Reading a minibinder interface with a CheY-like receiver

The target is a Pseudomonas response regulator with a CheY-like receiver, possibly just one domain of the protein: MEQYVLVVEDEPVLLELAQEILELGEIKALGAPNADQAFKILQEHPDIGLVITDIKMPGKIDGFELAWLISECWPQIPVLVTSGHRAVRNDELPANARFMPKPWLISDFLDQAKEMLLMAKGYPWNRSDKTPGLHS

The starting design is a minibinder of 66 residues: PLRPRLYSFRQKRELLPREGRERGFSPEYVAWRMSLINQVKALYRELRRAQGGGDDDDDDDAPAPR

In silico complex, binder last:
Amino acid sequence: MEQYVLVVEDEPVLLELAQEILELGEIKALGAPNADQAFKILQEHPDIGLVITDIKMPGKIDGFELAWLISECWPQIPVLVTSGHRAVRNDELPANARFMPKPWLISDFLDQAKEMLLMAKGYPWNRSDKTPGLHS
Amino acid sequence: PLRPRLYSFRQKRELLPREGRERGFSPEYVAWRMSLINQVKALYRELRRAQGGGDDDDDDDAPAPR
Repeated sequence: MEQYVLVVEDEPVLLELAQEILELGEIKALGAPNADQAFKILQEHPDIGLVITDIKMPGKIDGFELAWLISECWPQIPVLVTSGHRAVRNDELPANARFMPKPWLISDFLDQAKEMLLMAKGYPWNRSDKTPGLHS
Repeated sequence: PLRPRLYSFRQKRELLPREGRERGFSPEYVAWRMSLINQVKALYRELRRAQGGGDDDDDDDAPAPR
């Protein structure tokens, strides 16, 4: 099954760069400028196998809260949380989330995405199945 | 296939530093963001050479493929 990575990034140039990096690594990518749009995309795209989000984003919901929402609604979808600010302790993240500090190397970014997509293989997502988070 | 590019590499450089300066980002963080643009450009150039070169130039002003 072919799976997408959803990148959540509020700066449009960085969002496009992250998508381009993923595609140069032969990983299909979708982009969202905020958590609200990310949630809408997750509802509409049953083939997302990884979400990559920045923690600190302007707005009501940051990437930390987004990771928890995903763990509740789509527990099979791993979340890669990135930050150039303070690290988040692993016990504050949901079980499906990992932390990657900025600045990161493109090679490390791609390796993490590929590894986490393999983790998601055990939970195929089908749009026709259900409400989010019930597939398994 | 590669996704359509919305910004040329020149546009990326112009837009990204402008946004970073206004937010009080550290010079190191701004430099890293700029280096990503250059690295991505280099990767596209490498990809085009591996495919036999030539059809889309990877220069800063090359039009988006779509």

The site centres on a target helix that presents hydrophobic V13, L14, L17, I21 and L24 beside acidic E16, E20 and E23. Nearby lie the target's E11 and its stretch from K102 to I106. The binder meets this surface with an opening loop and two helices. All structures and binding outcomes here come from computation, not measurement.

Each mutant is built on the running best, initially the starting design. Target residues are always identified as such, and all others belong to the binder.

What is the binding outcome of R5->M, E19->Q and L36->F? A predicted reduction, so the starting design stays. In the second helix, L36 rests against target W104 and I106. Phenylalanine also reaches target L14, L17 and I21, but W32 loses its hydrogen bond to the backbone of target W104. M5 settles against target E20, while Q19 has no lasting partner. The larger ring may disturb W32, though this mutant cannot separate the replacements.

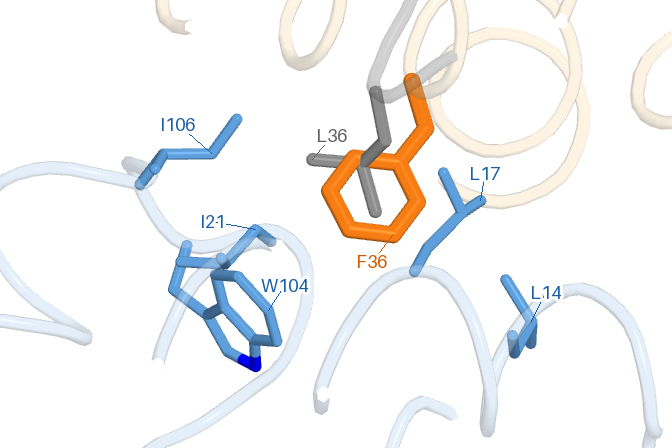
L36->F beside target L14, L17, I21, W104 and I106, with the old side chain gray, the new one orange and target residues blue. Only one of the repeated predictions is pictured each time, with dashes for its possible hydrogen bonds; a bond that most other predictions lack is treated as absent in the text.

Where does the mutant with R33->Q, L47->K and D55->P stand relative to the running best? Ahead in predicted binding, and all three are carried forward. In the second helix, R33 forms a salt bridge with target E11 and touches target L14, whereas Q33 hydrogen bonds to that glutamate. K47 lies against target L24, which L47 only grazes, and position 55 stays off the interface. A compact polar group may suit position 33, but the credit belongs to the set.

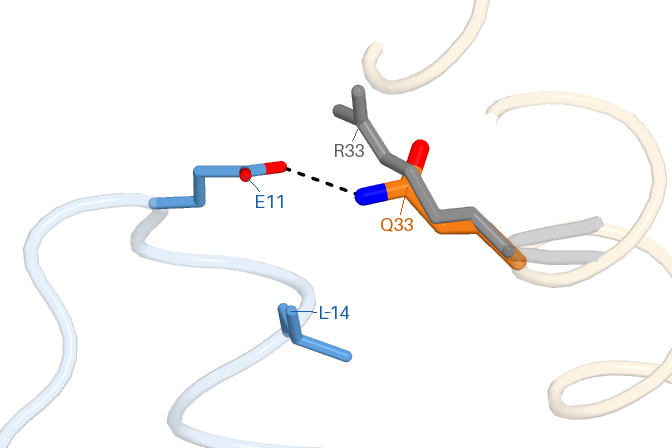
R33->Q with target E11 and L14.

Would you keep or drop the mutant with L36->A, I37->P, L43->G and Y44->F? Drop it; predicted binding suffers greatly. The original residues cover target L17, E20, L24, W104 and I106, while the mutant cannot be placed on the target reliably. Alanine and glycine remove hydrophobic bulk, and proline and glycine tend to destabilize helices, so the second helix probably loses both shape and surface.

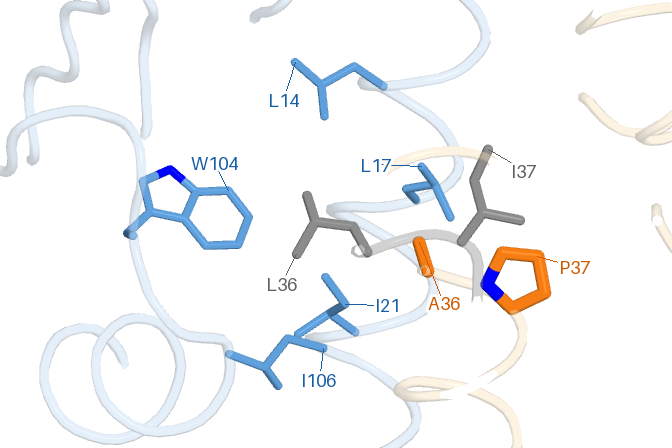
L36->A and I37->P laid onto the earlier design's pose, near target L14, L17, I21, W104 and I106.

What outcome would you expect from K12->L, E19->R and K47->L? Binding is predicted to be impaired, and the running best stands. In the first helix, K12 lies along target V13 and L17 and forms salt bridges with target E16 and E20; L12 here only brushes the surface. R19 gains a salt bridge with target E11, but L47 nearly loses target L24, and I37 and V40 leave target L17. The new charge pair apparently cannot offset the losses.

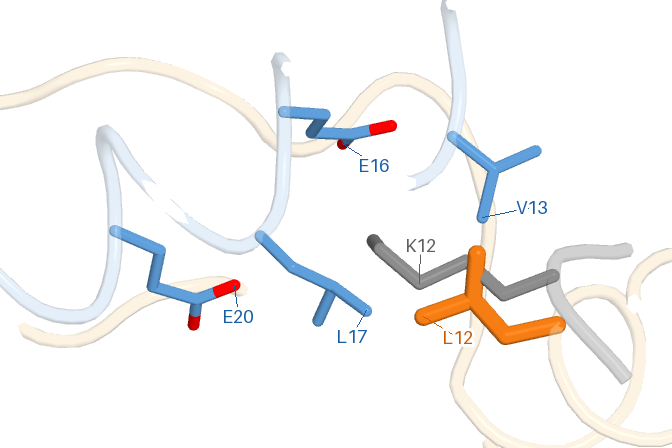
K12->L with target V13, E16, L17 and E20.

Is K12->L alone likely to hurt the interaction? No, it is predicted to help, and it joins the running best. Leucine gives up the lysine's salt bridges but stays against target V13 and E16, while R5 and Y7 gain contact with target E20 and E16, respectively. Exposed salt bridges often contribute little, which may make these dispensable. The previous setback now points to E19->R, K47->L or their combination.

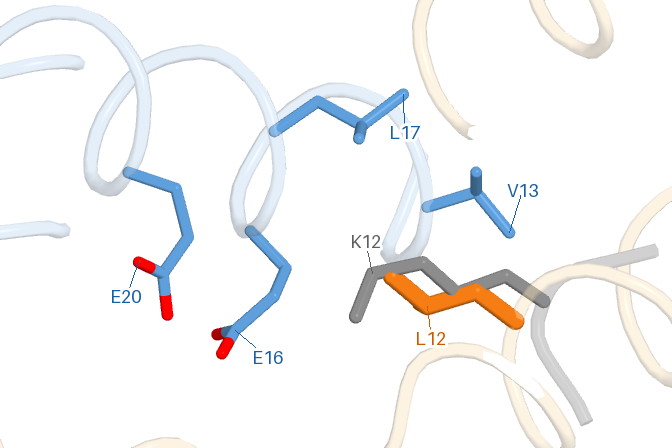
K12->L as a single replacement, beside target V13, E16, L17 and E20.

Would the mutant with L12->S, L15->F, Y29->M and Q33->M be preferred for engaging the target? No, the running best is predicted to bind far better. S12 scarcely reaches target V13, and F15 loses it. M29 gives up the tyrosine's hydrogen bonds to target E11 and K102. M33 touches target E11, V13 and L14 but lacks the glutamine's hydrogen bond. Hydrophobic cover and polar anchors disappear together, and either loss could matter.

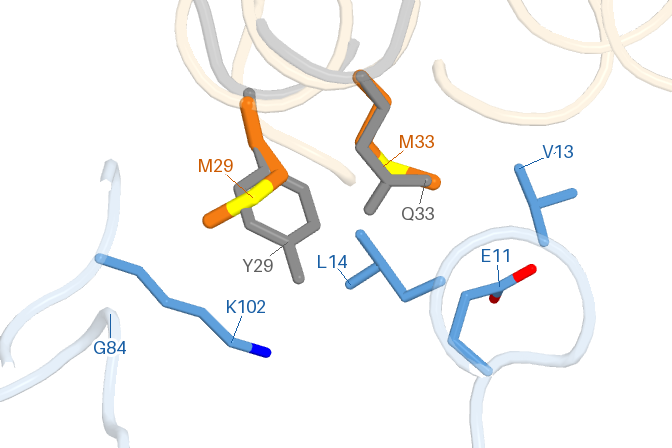
Q33->M and Y29->M with target E11, V13, L14, G84 and K102.

What does E19->T do to binding? It brings a predicted reduction, so E19 stays. This first-helix glutamate touches target E11 and P12, despite sharing the former's negative charge. Threonine removes the repulsion but keeps only the contact with target P12. The lost reach may matter, as may threonine's poorer fit in a helix. Removing a like-charge pair does not automatically help.

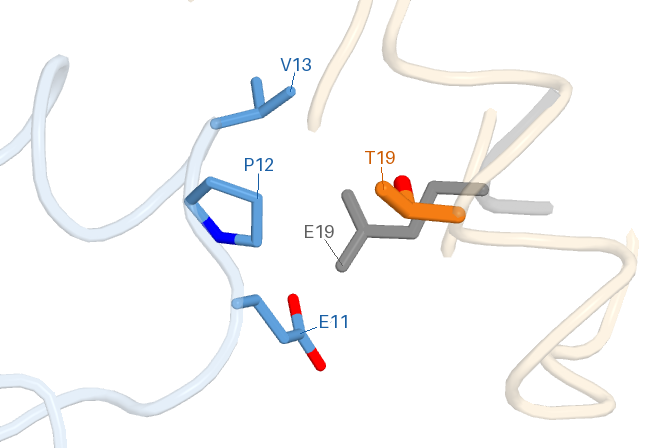
E19->T with target E11, P12 and V13.

Where does the L15->I mutant stand against the running best? Level in predicted binding, so it is not adopted. Both side chains contact target V13 from the first helix. They have the same size and differ in branching, a difference this contact seems to tolerate.

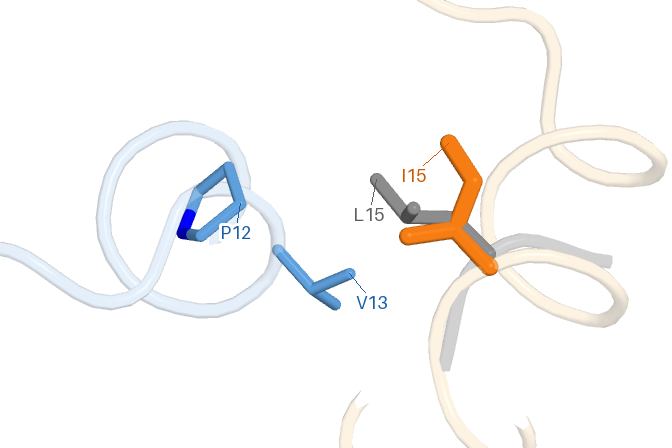
L15->I with target P12 and V13.

Would you keep or drop L6->P, L15->I, P17->L and Q39->E together? Keep them; predicted binding improves, and this becomes the running best. In the opening loop, P6 rests against target E16 where L6 offers a backbone hydrogen bond. I15 retains target V13, E39 retains target I106, and position 17 has no stable partner before or after. The contacts do not clearly explain the gain. Removing a proline from the first helix and adding one to the loop may steady the binder's shape.

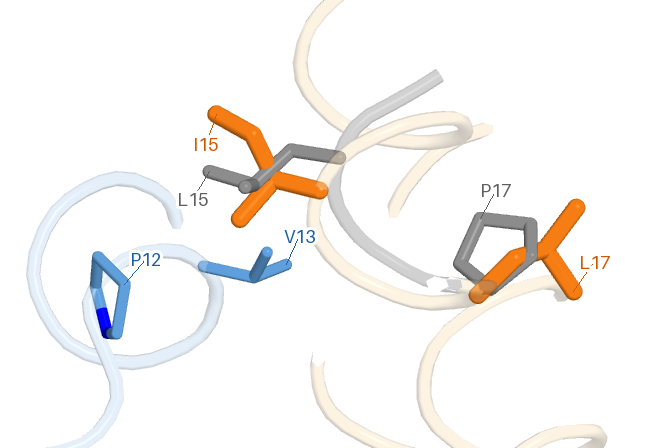
L15->I and P17->L with target P12 and V13.

What is the expected outcome of D58->P? Predicted binding is comparable, and D58 stays. This position lies in the acidic tail, where neither residue holds a contact with the target, so stiffening it plausibly has little effect.

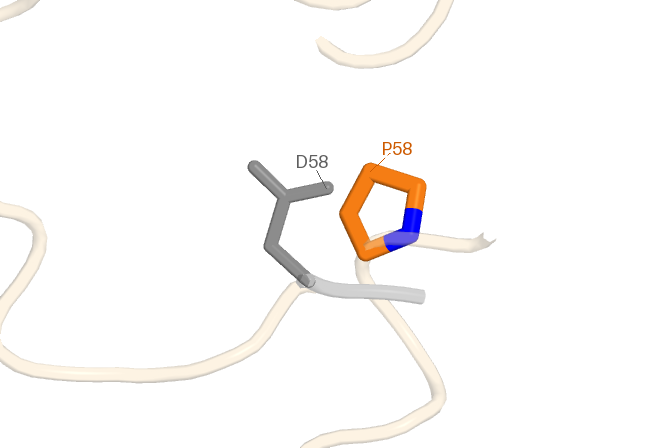
D58->P, with no target residue near enough to be drawn.

Are L12->M, I15->L, R23->D and V40->I likely to hurt the interaction? Yes, the prediction is weaker binding, and none is kept. M12 adds target L17, I40 adds target L24, and L15 still meets target V13. However, D23 loses the salt bridge that R23 makes from the first helix to target D10, and Q33 loses its hold on target E11 and L14. These losses around the acidic loop may outweigh the added hydrophobic contact.

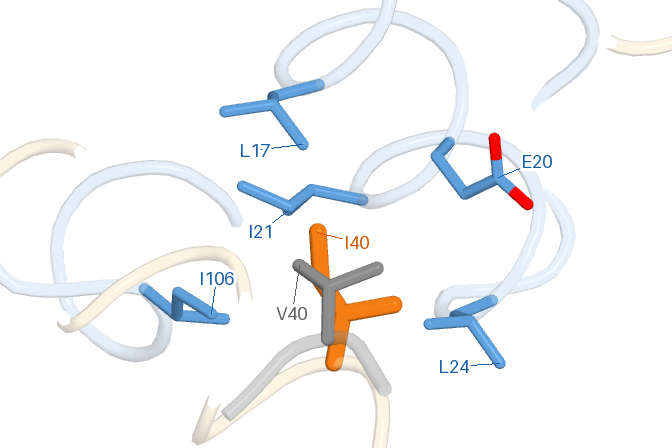
V40->I with target L17, E20, I21, L24 and I106.

Would the mutant with R3->W, R5->K, L12->D and Y44->I be preferred over the running best? No, its predicted binding is far worse. R3 forms salt bridges with target E16 and E20 and a hydrogen bond with target Q19, while R5 leans on target E20. Neither W3 nor K5 stays in contact. D12 brings a negative charge close to target E16, and position 44 trades target E20 for target L24. Together, the replacements seem poorly matched to the acidic side of the target helix.

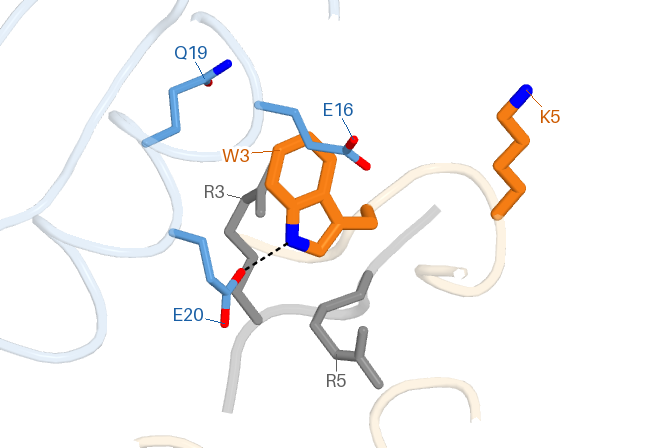
R3->W and R5->K near target E16, Q19 and E20, with the old binder laid onto the new pose.

What is the binding outcome of L36->F by itself? A large predicted reduction, so L36 stays. Leucine fits among target L17, W104 and I106. Phenylalanine adds target L14 and I21, but W32 again loses its hydrogen bond to the backbone of target W104. That loss in both F36 mutants suggests that the ring crowds the site and displaces its neighbour. Touching more residues need not mean fitting better.

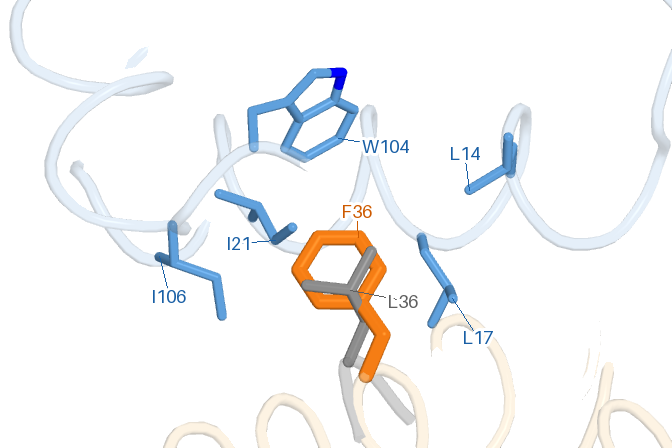
L36->F as a single replacement, among target L14, L17, I21, W104 and I106.

Where do E19->F, R23->W and E39->P leave the design? Far behind the running best in predicted binding, so they are discarded. F19 keeps target P12 and P39 keeps target I106, but W23 cannot replace the arginine's salt bridge with target D10. Proline may also distort the second helix, and the blame cannot be assigned to one replacement.

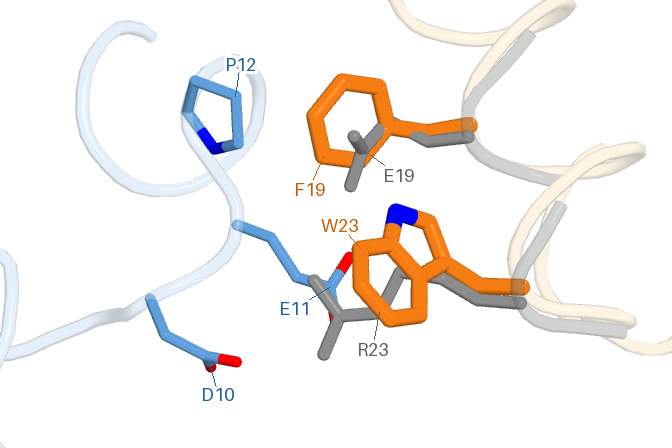
E19->F and R23->W with target D10, E11 and P12.

Would you keep or drop the mutant with Q11->E, L12->R, E19->Q and D59->A? Either would do; predicted binding hardly shifts, and the running best is retained. R12 preserves contact with target V13 and adds salt bridges to target E16 and E20, while R3 loses its bonds to target E16 and Q19. The binder's Q19 only skims target E11 and P12, and its positions 11 and 59 remain unengaged. Gains and losses may cancel, perhaps because the arginines compete for one partner.

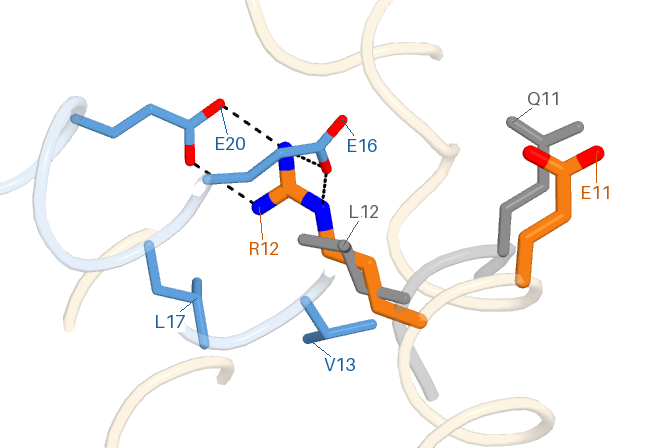
L12->R and Q11->E with target V13, E16, L17 and E20.

What should you expect from I37->Y, E39->Y and V40->W? Predicted binding is severely impaired, and the mutant is set aside. Y37 keeps target L17 but loses target V13. Y39 adds target I21, which W40 gives up for target L24. Q33 also loses target L14. These aromatic rings are probably too bulky, taken together, for the second helix to sit as before.

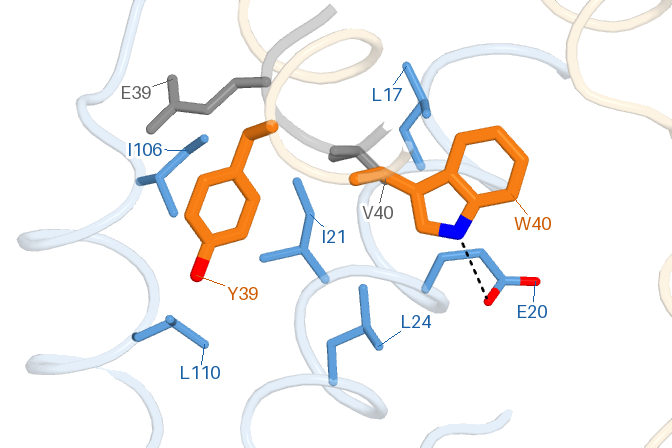
V40->W and E39->Y with target L17, E20, I21, L24, I106 and L110.

Is L12->M alone likely to hurt the interaction? No, predicted binding stays about the same, and L12 remains. Methionine keeps target V13 and E16 and extends to target L17 without evident benefit. Since exchanging leucine and isoleucine at position 15 is also neutral alone, R23->D or V40->I is the likelier cause of the earlier M12 mutant's decline.

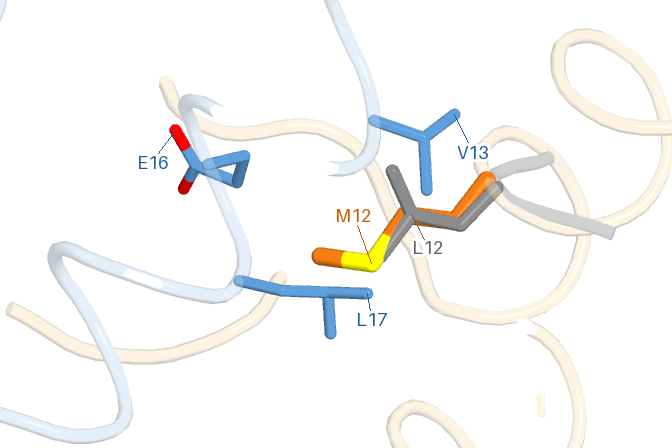
L12->M with target V13, E16 and L17.

The overall best design carries L6->P, K12->L, L15->I, P17->L, R33->Q, Q39->E, L47->K and D55->P. Its interface is modelled with confidence, and it is predicted to bind far better than the start. Its sequence is: PLRPRPYSFRQLREILLREGRERGFSPEYVAWQMSLINEVKALYREKRRAQGGGPDDDDDDAPAPR

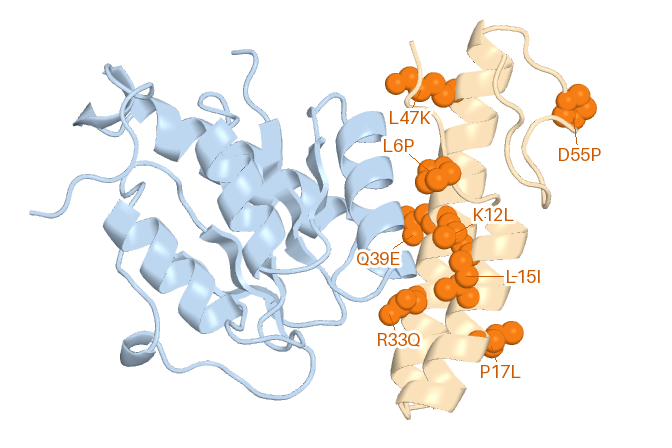
The whole final complex, with the target pale blue, the binder pale orange and side chains that differ from the start as orange spheres.

For this target, the predictions favor moderately sized hydrophobic side chains at the centre of the interface. L36, I37 and V40 cover the patch around target L17, I21 and I106, with leucine clearly preferred to phenylalanine at 36. Over target V13, leucine or methionine suits position 12, and leucine or isoleucine suits position 15.

Around that centre, the favored designs pair R3 with target E16 and E20, and R23 with target D10. Y29 and Q33 hydrogen bond to target E11, and W32 to the backbone of target W104, though none of these binder residues is tested alone. Glutamate fares better than threonine at 19, and Y44 and K47 extend the interface to target E20 and L24. The predictions argue against crowding the centre with aromatic rings, putting proline or glycine into the second helix, and combining replacements that strip away the arginines or place aspartate beside the target's acidic residues.